# Editing a nanobody against a bAvd-like domain-containing protein

The target is a bAvd-like domain-containing protein from the Parcubacteria group.

Target sequence: MARYDHTPIFQKAYILTVNVYKATSNFKREYKYTLGEKTKLLCNDLLDLIVVVNSAENKLELLEKLNNKLETLRIHLRLAFDLKAISRGQLGELNRQIEEIGRQIGGWQKWAHR

Starting nanobody, numbered sequentially along the chain: QVQLQESGGGLEQAGDSLRLSCAASGLTSSSNRAGWFRQAPGKEREFVAYINLVTGFTYYTNSVKGRFTISRDNAKNTVYLQMNSLKPEDTAVYYCARIVFRESGGGYYKYYYWGQGTQVTVSS

A model of the two together, with the target as the first chain:
């Protein structure tokens, strides 16, 4: 068994993913299998990209892809709020979690430049 | 205990195709992520391809995009690497891996289970 890595960004992204799944489980049918489903898929992609960045030789390109996925997720959550599929409180909490992940990506980008 | 066995390596000419297989046994429900890595003589092991065995998400290193395809047969607990348009620079020992995250002591830790490797040699 290969040696482990400590990956706090994966932990944060996993928590965000669980919270997005919970929030979208209550969507009206009109949004559940469209906006809700696409939003959950973005979270799945975040988790997979984090795994790949940790393993890959070219981290800066993948970290840019991670940032792009976070921005897309932020837009989807804002749309969910504007459609009243999530509350203002839910949007605020989810955005806080996204901001924390964004800060960790920034730290990872700084480390990868060296 | 997860055990991985690669097969399908061999000697090929440039432009040829080859399919590697990676059979797994002793899997846990947490081993949902797999990859292929390779190590050429005198070089460090490098990432080649990744697949999420549940969602089907894939990702490839740039040097193999469009030529290599990672796939799965979950019923057989097997992951494949289809290698087309082989080049001499693809010469390496290819390793499959399963990637597991486990919670321990308040944090998440990434673990790799590695196969023993299979040699791929591409002559010009």
């Amino acid at each position: 068994m290969a040696r482990y890595d400590h990956t706090p960004i994966f932990q944060k992204a996993y928590i965000l993913t669980v919270n997005v799944y919970k929030a979208t489980s209550n969507f009206k049918r009109e949004y559940k299998y469209t906006l809700g489903e696409k939003t959950k898929l973005l979270c799945n992609d975040l988790l997979d990209l984090i795994v790949v960045v940790n393993s890959a030789e070219n981290k800066l390109e993948l970290l840019e892809k991670l940032n792009n996925k976070l921005e897309t997720l932020r837009i989807h959550l804002r749309l969910a709020f504007d459609l009243k599929a999530i509350s203002r409180g839910q949007l605020g909490e989810l955005n806080r979690q996204i901001e924390e992940i964004g800060r960790q990506i920034g730290g990872w980008q700084k480390w990868a430049h060296r | 205990q997860v055990q991985l066995q690669e097969s399908g390596g061999g000697l090929e000419q440039a432009g040829d195709s080859l399919r590697l297989s990676c059979a797994a046994s002793g899997l846990t429900s947490s081993s949902n992520r797999a990859g292929w890595f390779r190590q050429a003589p005198g070089k460090e092991r490098e990432f080649v391809a990744y697949i999420n065995l549940v969602t089907g998400f894939t990702y490839y290193t740039n040097s193999v995009k469009g030529r290599f395809t990672i796939s799965r047969d979950n019923a057989k607990n097997t992951v494949y690497l289809q290698m087309n348009s082989l080049k001499p620079e693809d010469t390496a020992v290819y390793y499959c891996a399963r990637i597991v995250f486990r919670e321990s002591g308040g944090g998440y830790y990434k673990y790799y289970y590695w196969g023993q490797g299979t040699q791929v040699t591409v002559s010009s």

All structures and binding effects described here are computed predictions, not laboratory measurements.

## N52D/Y59V

In the binder's CDR2, Asn52 hydrogen-bonds to target Asp48, and Tyr59 packs against target Val52 and Leu62. Is N52D/Y59V predicted to outperform the starting design?

No, it does far worse, with no reliable binding pose. Aspartate probably repels Asp48, and valine may be too short to cover the hydrophobic patch, but their effects cannot be separated.

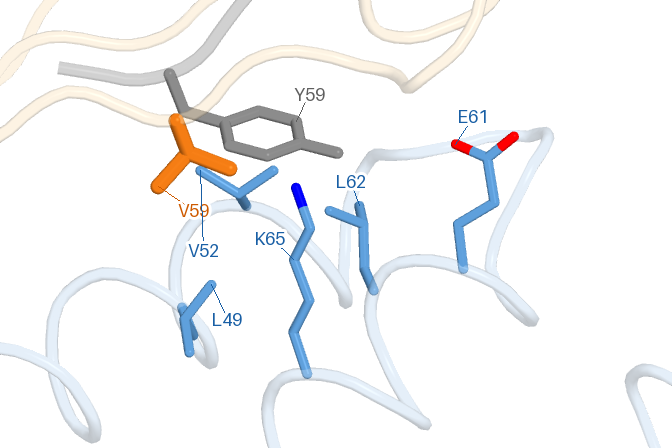
Y59V near target Val52 and Leu62, with the old side chain gray, the new one orange and target residues blue. Here and below, any dashes link polar atoms that lie close in one sampled model; the description keeps to bonds found in a majority of the models.

## R33S/Y108F

Binder Arg33, in CDR1, forms a salt bridge with target Asp48 and touches Val51. Binder Tyr108, in CDR3, lies against target Phe10, Gln11 and Tyr14. What does R33S/Y108F do to predicted affinity?

It lowers it sharply. Ser33 makes no lasting contact, and Phe108 keeps only target Tyr14. The lost salt bridge is a likely cause, though the reduced CDR3 packing may also matter.

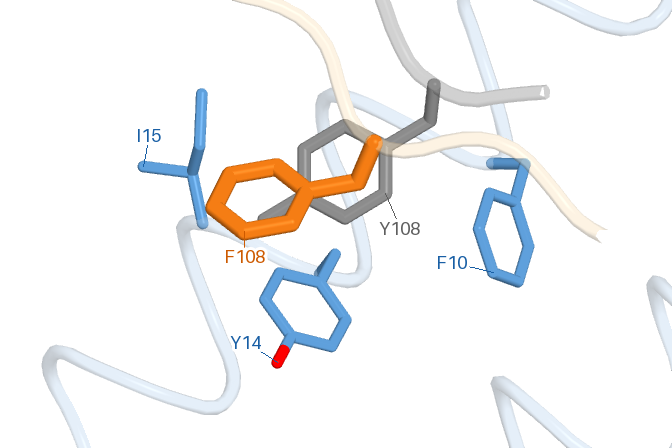
Y108F near target Phe10, Tyr14 and Ile15, with the old binder laid onto the new pose.

## F101L/G107N

In the binder's CDR3, Phe101 packs against target Phe10 and Val51, while Gly107 grazes target Gln11. Does F101L/G107N make a weaker binder in the model?

Not weaker, just about equivalent. Leu101 keeps both partners, Asn107 hydrogen-bonds to target His6, and binder Tyr113 reaches target Ala2. Leucine seems an adequate hydrophobic substitute here, although the additions could mask a cost.

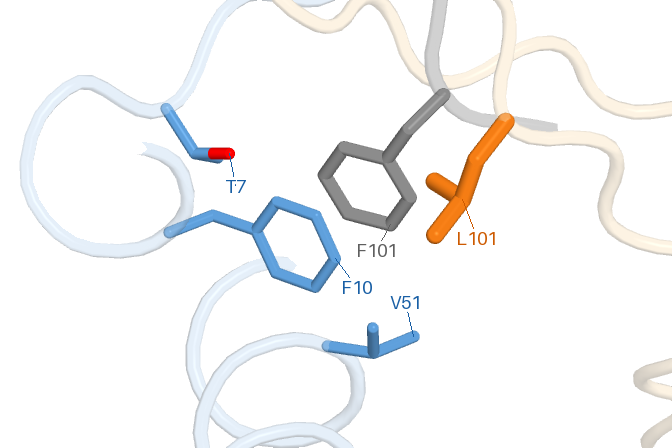
F101L beside target Thr7, Phe10 and Val51.

## Y113F

Binder Tyr113, late in CDR3, has no consistent target contact. Is Y113F expected to outperform the best design so far?

No, they perform alike. Phe113 rests against target Ala2, but this contact appears to add little, and the hydroxyl seems dispensable. The starting design stays in place.

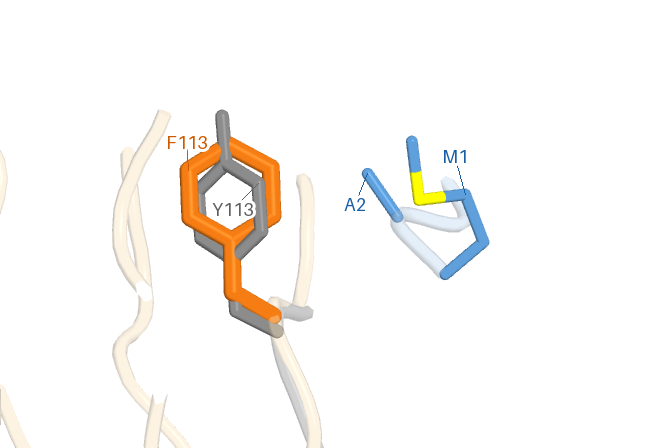
Y113F beside target Met1 and Ala2.

## Y111I

Binder Tyr111, also in CDR3, likewise has no stable partner on the target. How does Y111I affect computed affinity?

It raises it, and Y111I is carried forward. Ile111 packs against Tyr4 in the target's N-terminal strand. Binder Phe101 also gains target Leu47, while binder Thr61 loses its hydrogen bond to target Glu57. Isoleucine's branched side chain favors an extended backbone, which may help CDR3 lie along that strand.

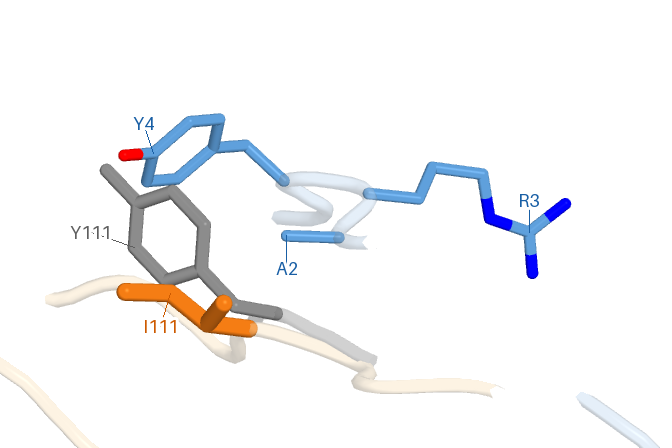
Y111I near target Ala2, Arg3 and Tyr4, with the old binder laid onto the new pose.

## R33W/Y109F

Binder Arg33 now hydrogen-bonds to target Asn44 as well as pairing with Asp48. Binder Tyr109, in CDR3, touches target His6. Is R33W/Y109F predicted to weaken binding?

Yes, greatly. Trp33 hydrogen-bonds to target Asp48 and packs against Phe10 and Leu47, while Phe109 moves to target Gln11. The pose shifts, and binder framework residues Phe37 and Phe47 lose target Ser55 and Val52, respectively. As with serine, the positive charge at 33 is gone, and extra packing seemingly cannot replace it, though Y109F may contribute.

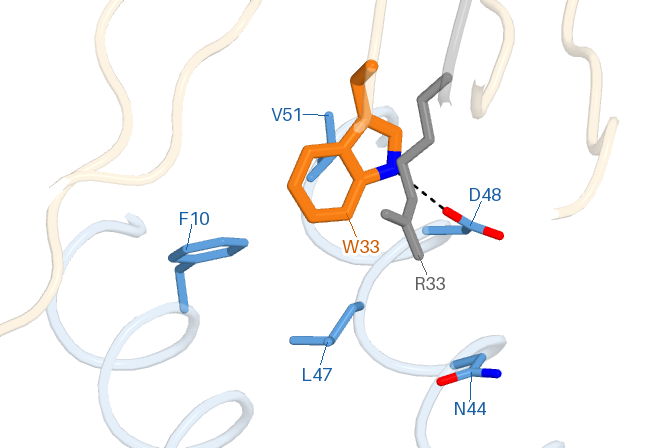
R33W among target Phe10, Asn44, Leu47 and Asp48.

## Y50G/Y59H

In the binder's CDR2, Tyr50 hydrogen-bonds to target Asp48 and packs against Asp48, Val51 and Val52. Binder Tyr59 covers target Val52 and Leu62. Does Y50G/Y59H outperform the best design so far in the prediction?

No, it falls far short, and no convincing pose emerges. Glycine removes a side chain entirely and histidine is smaller and more polar than tyrosine, so together they probably leave the hydrophobic surface around target Val52 poorly covered.

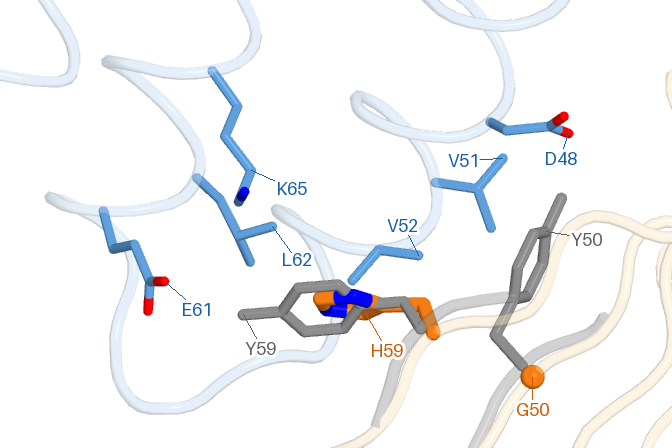
Y50G/Y59H laid onto the earlier design's pose, near target Asp48, Val51, Val52 and Leu62.

## G107K/K110V

Binder Gly107 only brushes target Gln11. Binder Lys110, further along CDR3, forms both a backbone hydrogen bond and a salt bridge with target Asp5, and packs against Phe10 and Val51. What does G107K/K110V do to modelled affinity?

It raises it, so both edits join Y111I in the best design so far. Val110 gives up the salt bridge but keeps the backbone bond and the packing on Phe10 and Val51. Lys107 rests against target His6. The backbones of binder Gly106 and Tyr108 gain hydrogen bonds to target Gln11 and His6, respectively, and binder Phe47 reaches target Ala56.

Valine plausibly suits a strand position facing hydrophobic residues, and replacing glycine may steady the loop. Neither edit is tested alone, so the credit belongs to the pair.

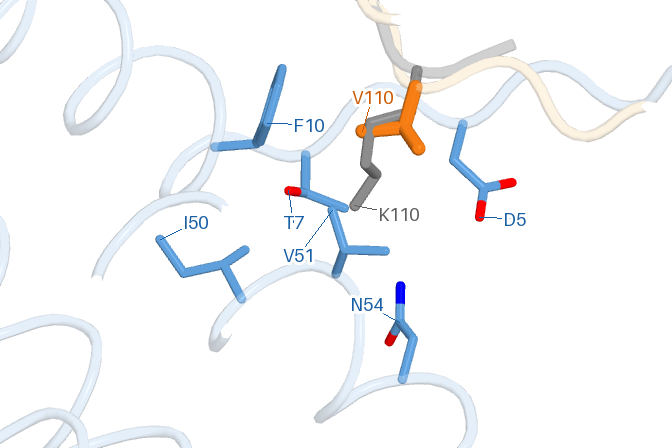
K110V beside target Asp5, Phe10 and Val51.

## N52H/F57R

Binder Asn52 hydrogen-bonds to target Asp48, and binder Phe57, also in CDR2, lies against target Asp48 and Leu49. Would N52H/F57R be expected to make a weaker binder?

Yes, a much weaker one. His52 hardly reaches Asp48, and Arg57 turns to form a salt bridge with target Asp45. Binder Tyr50 loses target Val51, and binder Tyr59 loses its hydrogen bond to target Glu61. The new salt bridge apparently cannot offset the disturbance around Asp48, though either edit could be responsible.

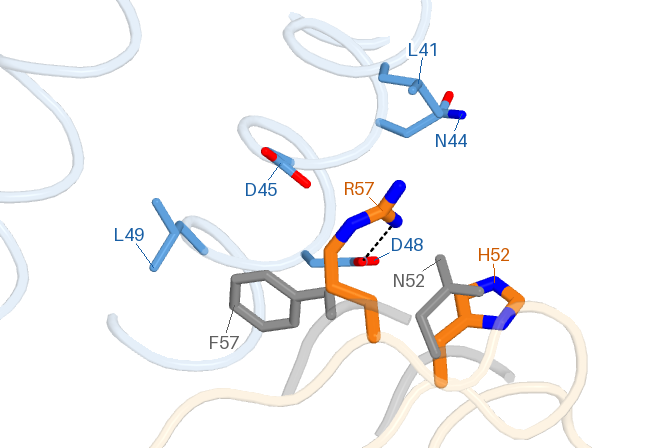
N52H/F57R near target Asp45, Asp48 and Leu49.

## Y50F/Y112Q

Binder Tyr50 offers its hydroxyl to target Asp48 and packs against Val51 and Val52. Binder Tyr112, in CDR3, pairs backbone to backbone with target Arg3 and packs against Arg3 and Asp5. Is Y50F/Y112Q predicted to beat the best design so far?

No, it does far worse. Phe50 still touches Asp48 and Val52 but loses the hydrogen bond and Val51. Gln112 keeps the backbone bond while its side chain moves to target Ser55, and the framework contacts rearrange. This suggests that a ring alone is insufficient at 50, although Y112Q may share the blame.

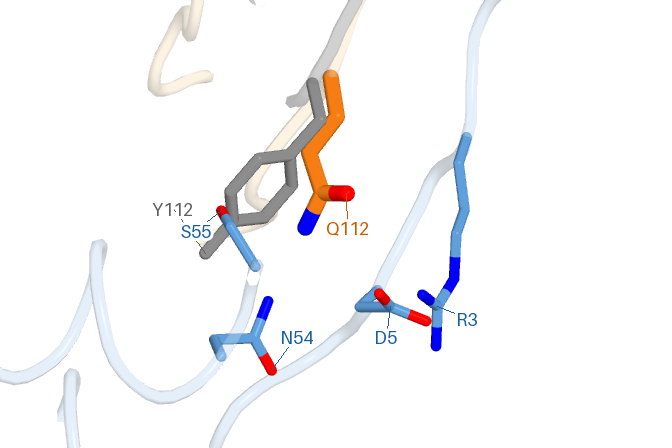
Y112Q near target Arg3, Asp5 and Ser55, with the old binder laid onto the new pose.

## Y50K

Here only binder Tyr50 changes, the residue spanning target Asp48, Val51 and Val52. What does Y50K do to predicted affinity?

It lowers it drastically, leaving no dependable pose. Lysine could in principle pair with Asp48, but its flexible chain probably cannot replace a ring that covers the valines while holding a hydrogen-bond donor in place. This single edit shows that position 50 matters in its own right.

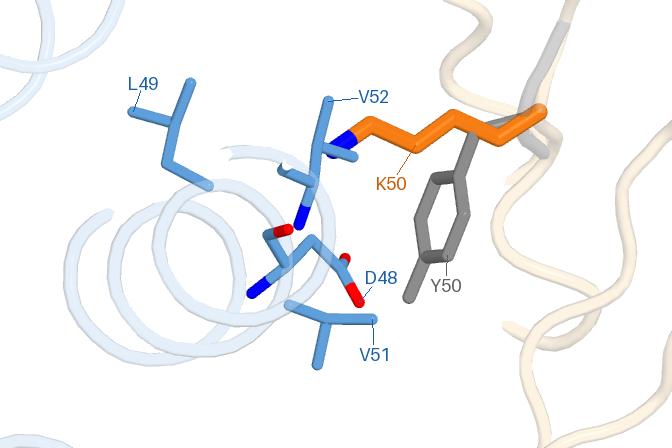
Y50K laid onto the earlier design's pose, near target Asp48, Val51 and Val52.

## F57L/Y112W

Binder Phe57 packs against target Asp48 and Leu49, while binder Tyr112 lies along target Arg3 and Asp5. Does F57L/Y112W weaken binding in the model?

No, binding is roughly equivalent, and the edits are not kept. Leu57 touches target Asp45 and Asp48, and binder Tyr59 picks up target Leu49 while losing its bond to Glu61. Trp112 keeps the backbone bond to Arg3, hydrogen-bonds to Asp5 and reaches target Val51. Both positions seem to tolerate a change in size.

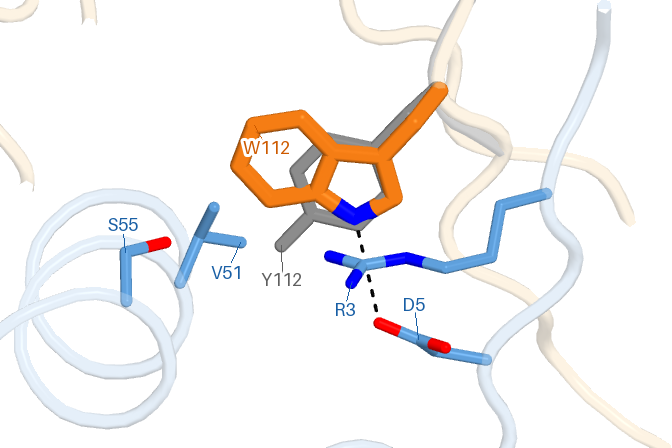
Y112W among target Arg3, Asp5, Val51 and Ser55.

## F57K/I111M

Binder Phe57 sits against target Asp48 and Leu49, and binder Ile111 against target Tyr4. Is F57K/I111M expected to outperform the best design so far?

No, the two are about level. Met111 still packs against Tyr4. Lys57 loses the old packing and approaches the like charge of target Lys69, while binder Tyr59 again takes up Leu49. The contacts do not clearly explain why this costs so little. Tolerance of lysine at 57 does hint that N52H was the more damaging half of N52H/F57R.

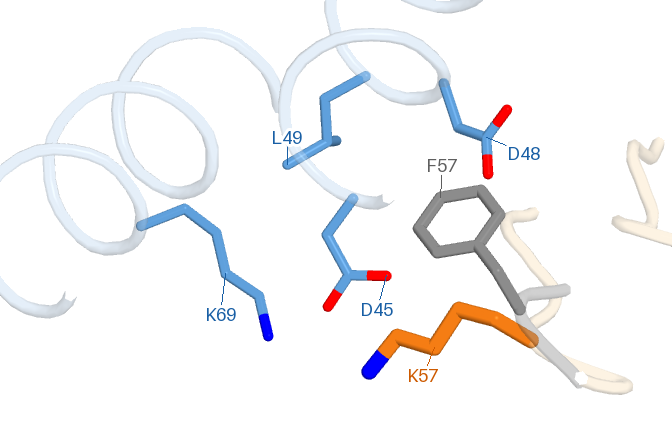
F57K near target Asp45, Asp48, Leu49 and Lys69.

## Y112R

Binder Tyr112 bonds through its backbone to target Arg3, with its ring against Arg3 and Asp5. How does Y112R change computed affinity?

Not meaningfully, so tyrosine stays. Arg112 keeps the backbone bond, forms a salt bridge with Asp5 and hydrogen-bonds to the backbone of target Val51. These polar contacts may simply balance the lost ring packing. Tyrosine, tryptophan and arginine all engage Asp5, which glutamine does not.

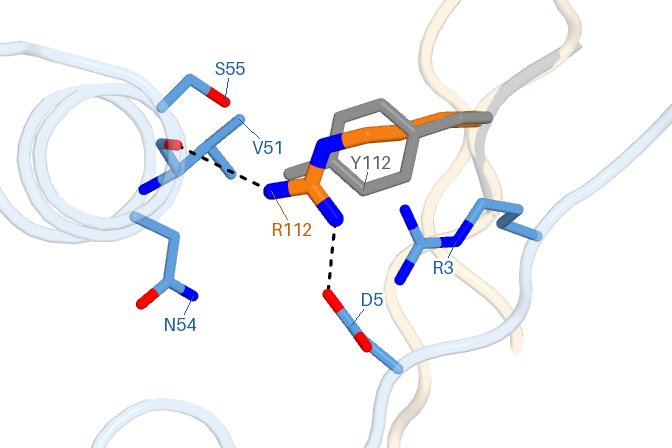
Y112R among target Arg3, Asp5 and Val51.

## Y50E/V110I

Binder Tyr50 hydrogen-bonds to target Asp48 and covers Val51 and Val52. Binder Val110 pairs with the backbone of target Asp5 and packs against Phe10 and Val51. Is Y50E/V110I a weaker binder by prediction?

Yes, far weaker, and the model finds no trustworthy pose. Glutamate removes the ring and would put a negative charge beside Asp48, which probably suffices to explain the result. Little can be learned here about isoleucine at 110.

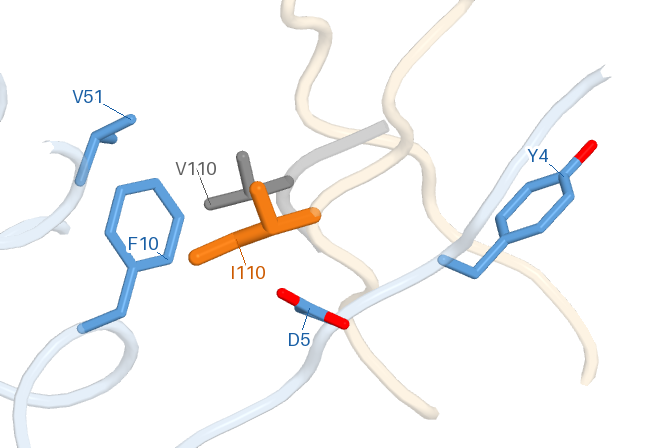
V110I laid onto the earlier design's pose, near target Asp5, Phe10 and Val51.

## N52D/F101L

Binder Asn52 hydrogen-bonds to target Asp48, and binder Phe101 now nestles among target Phe10, Tyr14, Leu47 and Val51. Does N52D/F101L outperform the best design so far in the model?

No, it underperforms badly. Asp52 sits against Asp48, with like charges replacing the hydrogen bond, and Leu101 keeps only Phe10. Binder Tyr108 also loses its backbone bond to target His6. Repulsion is the likelier cause, since F101L was tolerated earlier, but Phe101 now has more packing to lose.

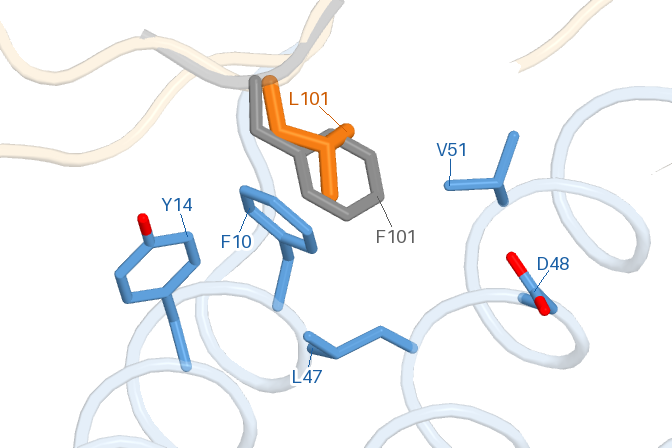
F101L near target Phe10, Tyr14, Leu47 and Val51.

## Y50R/Y59G

Binder Tyr50 spans target Asp48, Val51 and Val52. Binder Tyr59 packs against target Val52, Leu62 and Lys65 and hydrogen-bonds to Glu61. What does Y50R/Y59G do to expected affinity?

It lowers it steeply, and no credible pose is found. Both rings flanking target Val52 are gone. As with lysine, a positive charge at 50 seems a poor substitute for tyrosine, and glycine at 59 offers no side chain for packing.

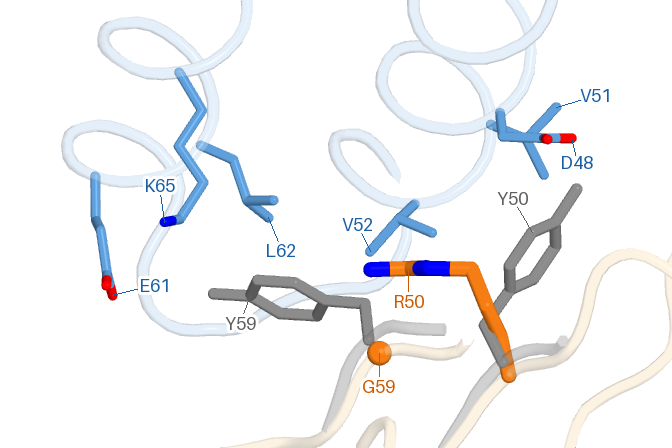
Y50R/Y59G laid onto the earlier design's pose, near target Asp48, Val52, Glu61 and Leu62.

## Y108Q/V110N

Binder Tyr108 packs against target Phe10, Gln11, Tyr14 and Ile15, and its backbone bonds to His6 and Gln11. Binder Val110 pairs with the backbone of target Asp5 and touches Phe10 and Val51. Is Y108Q/V110N predicted to weaken binding?

Yes, it is weaker. Gln108 keeps only the backbone bond to Gln11 and the packing on Tyr14. Asn110 loses the bond to Asp5 and scarcely meets Phe10 or Val51, and binder Phe101 loses target Leu47. Polar amides probably suit this hydrophobic patch poorly, though their separate costs are unknown.

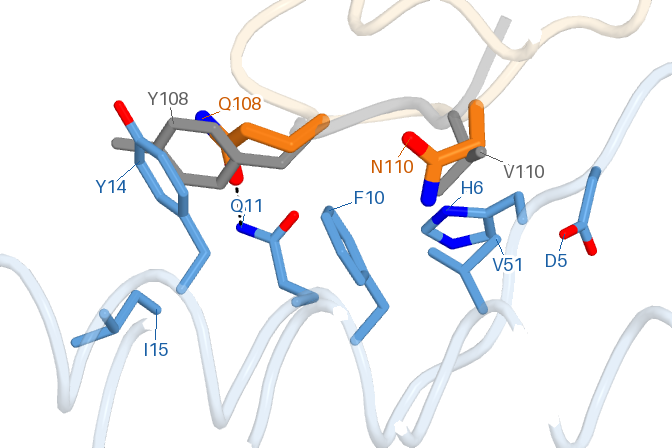
Y108Q/V110N near target Asp5, Phe10, Tyr14, Ile15 and Val51.

## What this target wants from a binder

The best design overall carries G107K/K110V/Y111I, all in CDR3. It is predicted to bind far better than the starting nanobody, with a confidently modelled interface.

Final sequence: QVQLQESGGGLEQAGDSLRLSCAASGLTSSSNRAGWFRQAPGKEREFVAYINLVTGFTYYTNSVKGRFTISRDNAKNTVYLQMNSLKPEDTAVYYCARIVFRESGGKYYVIYYWGQGTQVTVSS

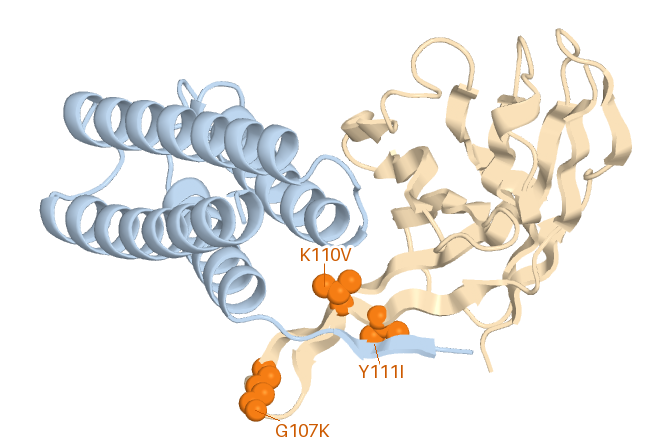
The whole final complex, with the target pale blue, the binder pale orange and the side chains that differ from the start as orange spheres.

The predictions favor surrounding target Asp48 with binder Arg33, Tyr50 and Asn52, which supply a positive charge and well-placed hydrogen-bond donors. They also favor aromatic cover for the target's helices: binder Tyr50 and Tyr59 around Val52, and binder Phe101 and Tyr108 against Phe10 and Tyr14. Every design that replaces residue 33, 50, 52 or 59 fares far worse, although only 50 is tested alone.

The predicted gains come where CDR3 meets the target's N-terminal strand and the loop after it. There, binder residues 110 and 112 pair with the target backbone, and the favored side chains are valine at 110, together with lysine at 107, and a nonring hydrophobic residue such as isoleucine at 111. Binder positions 57, 112 and 113 accept some substitutions, but show no gain.

The predictions argue against acidic residues beside target Asp48, against trading the CDR2 tyrosines for small or charged residues, and against polar amides at binder positions 108 and 110. Even a new salt bridge earns little in these models if it displaces good packing.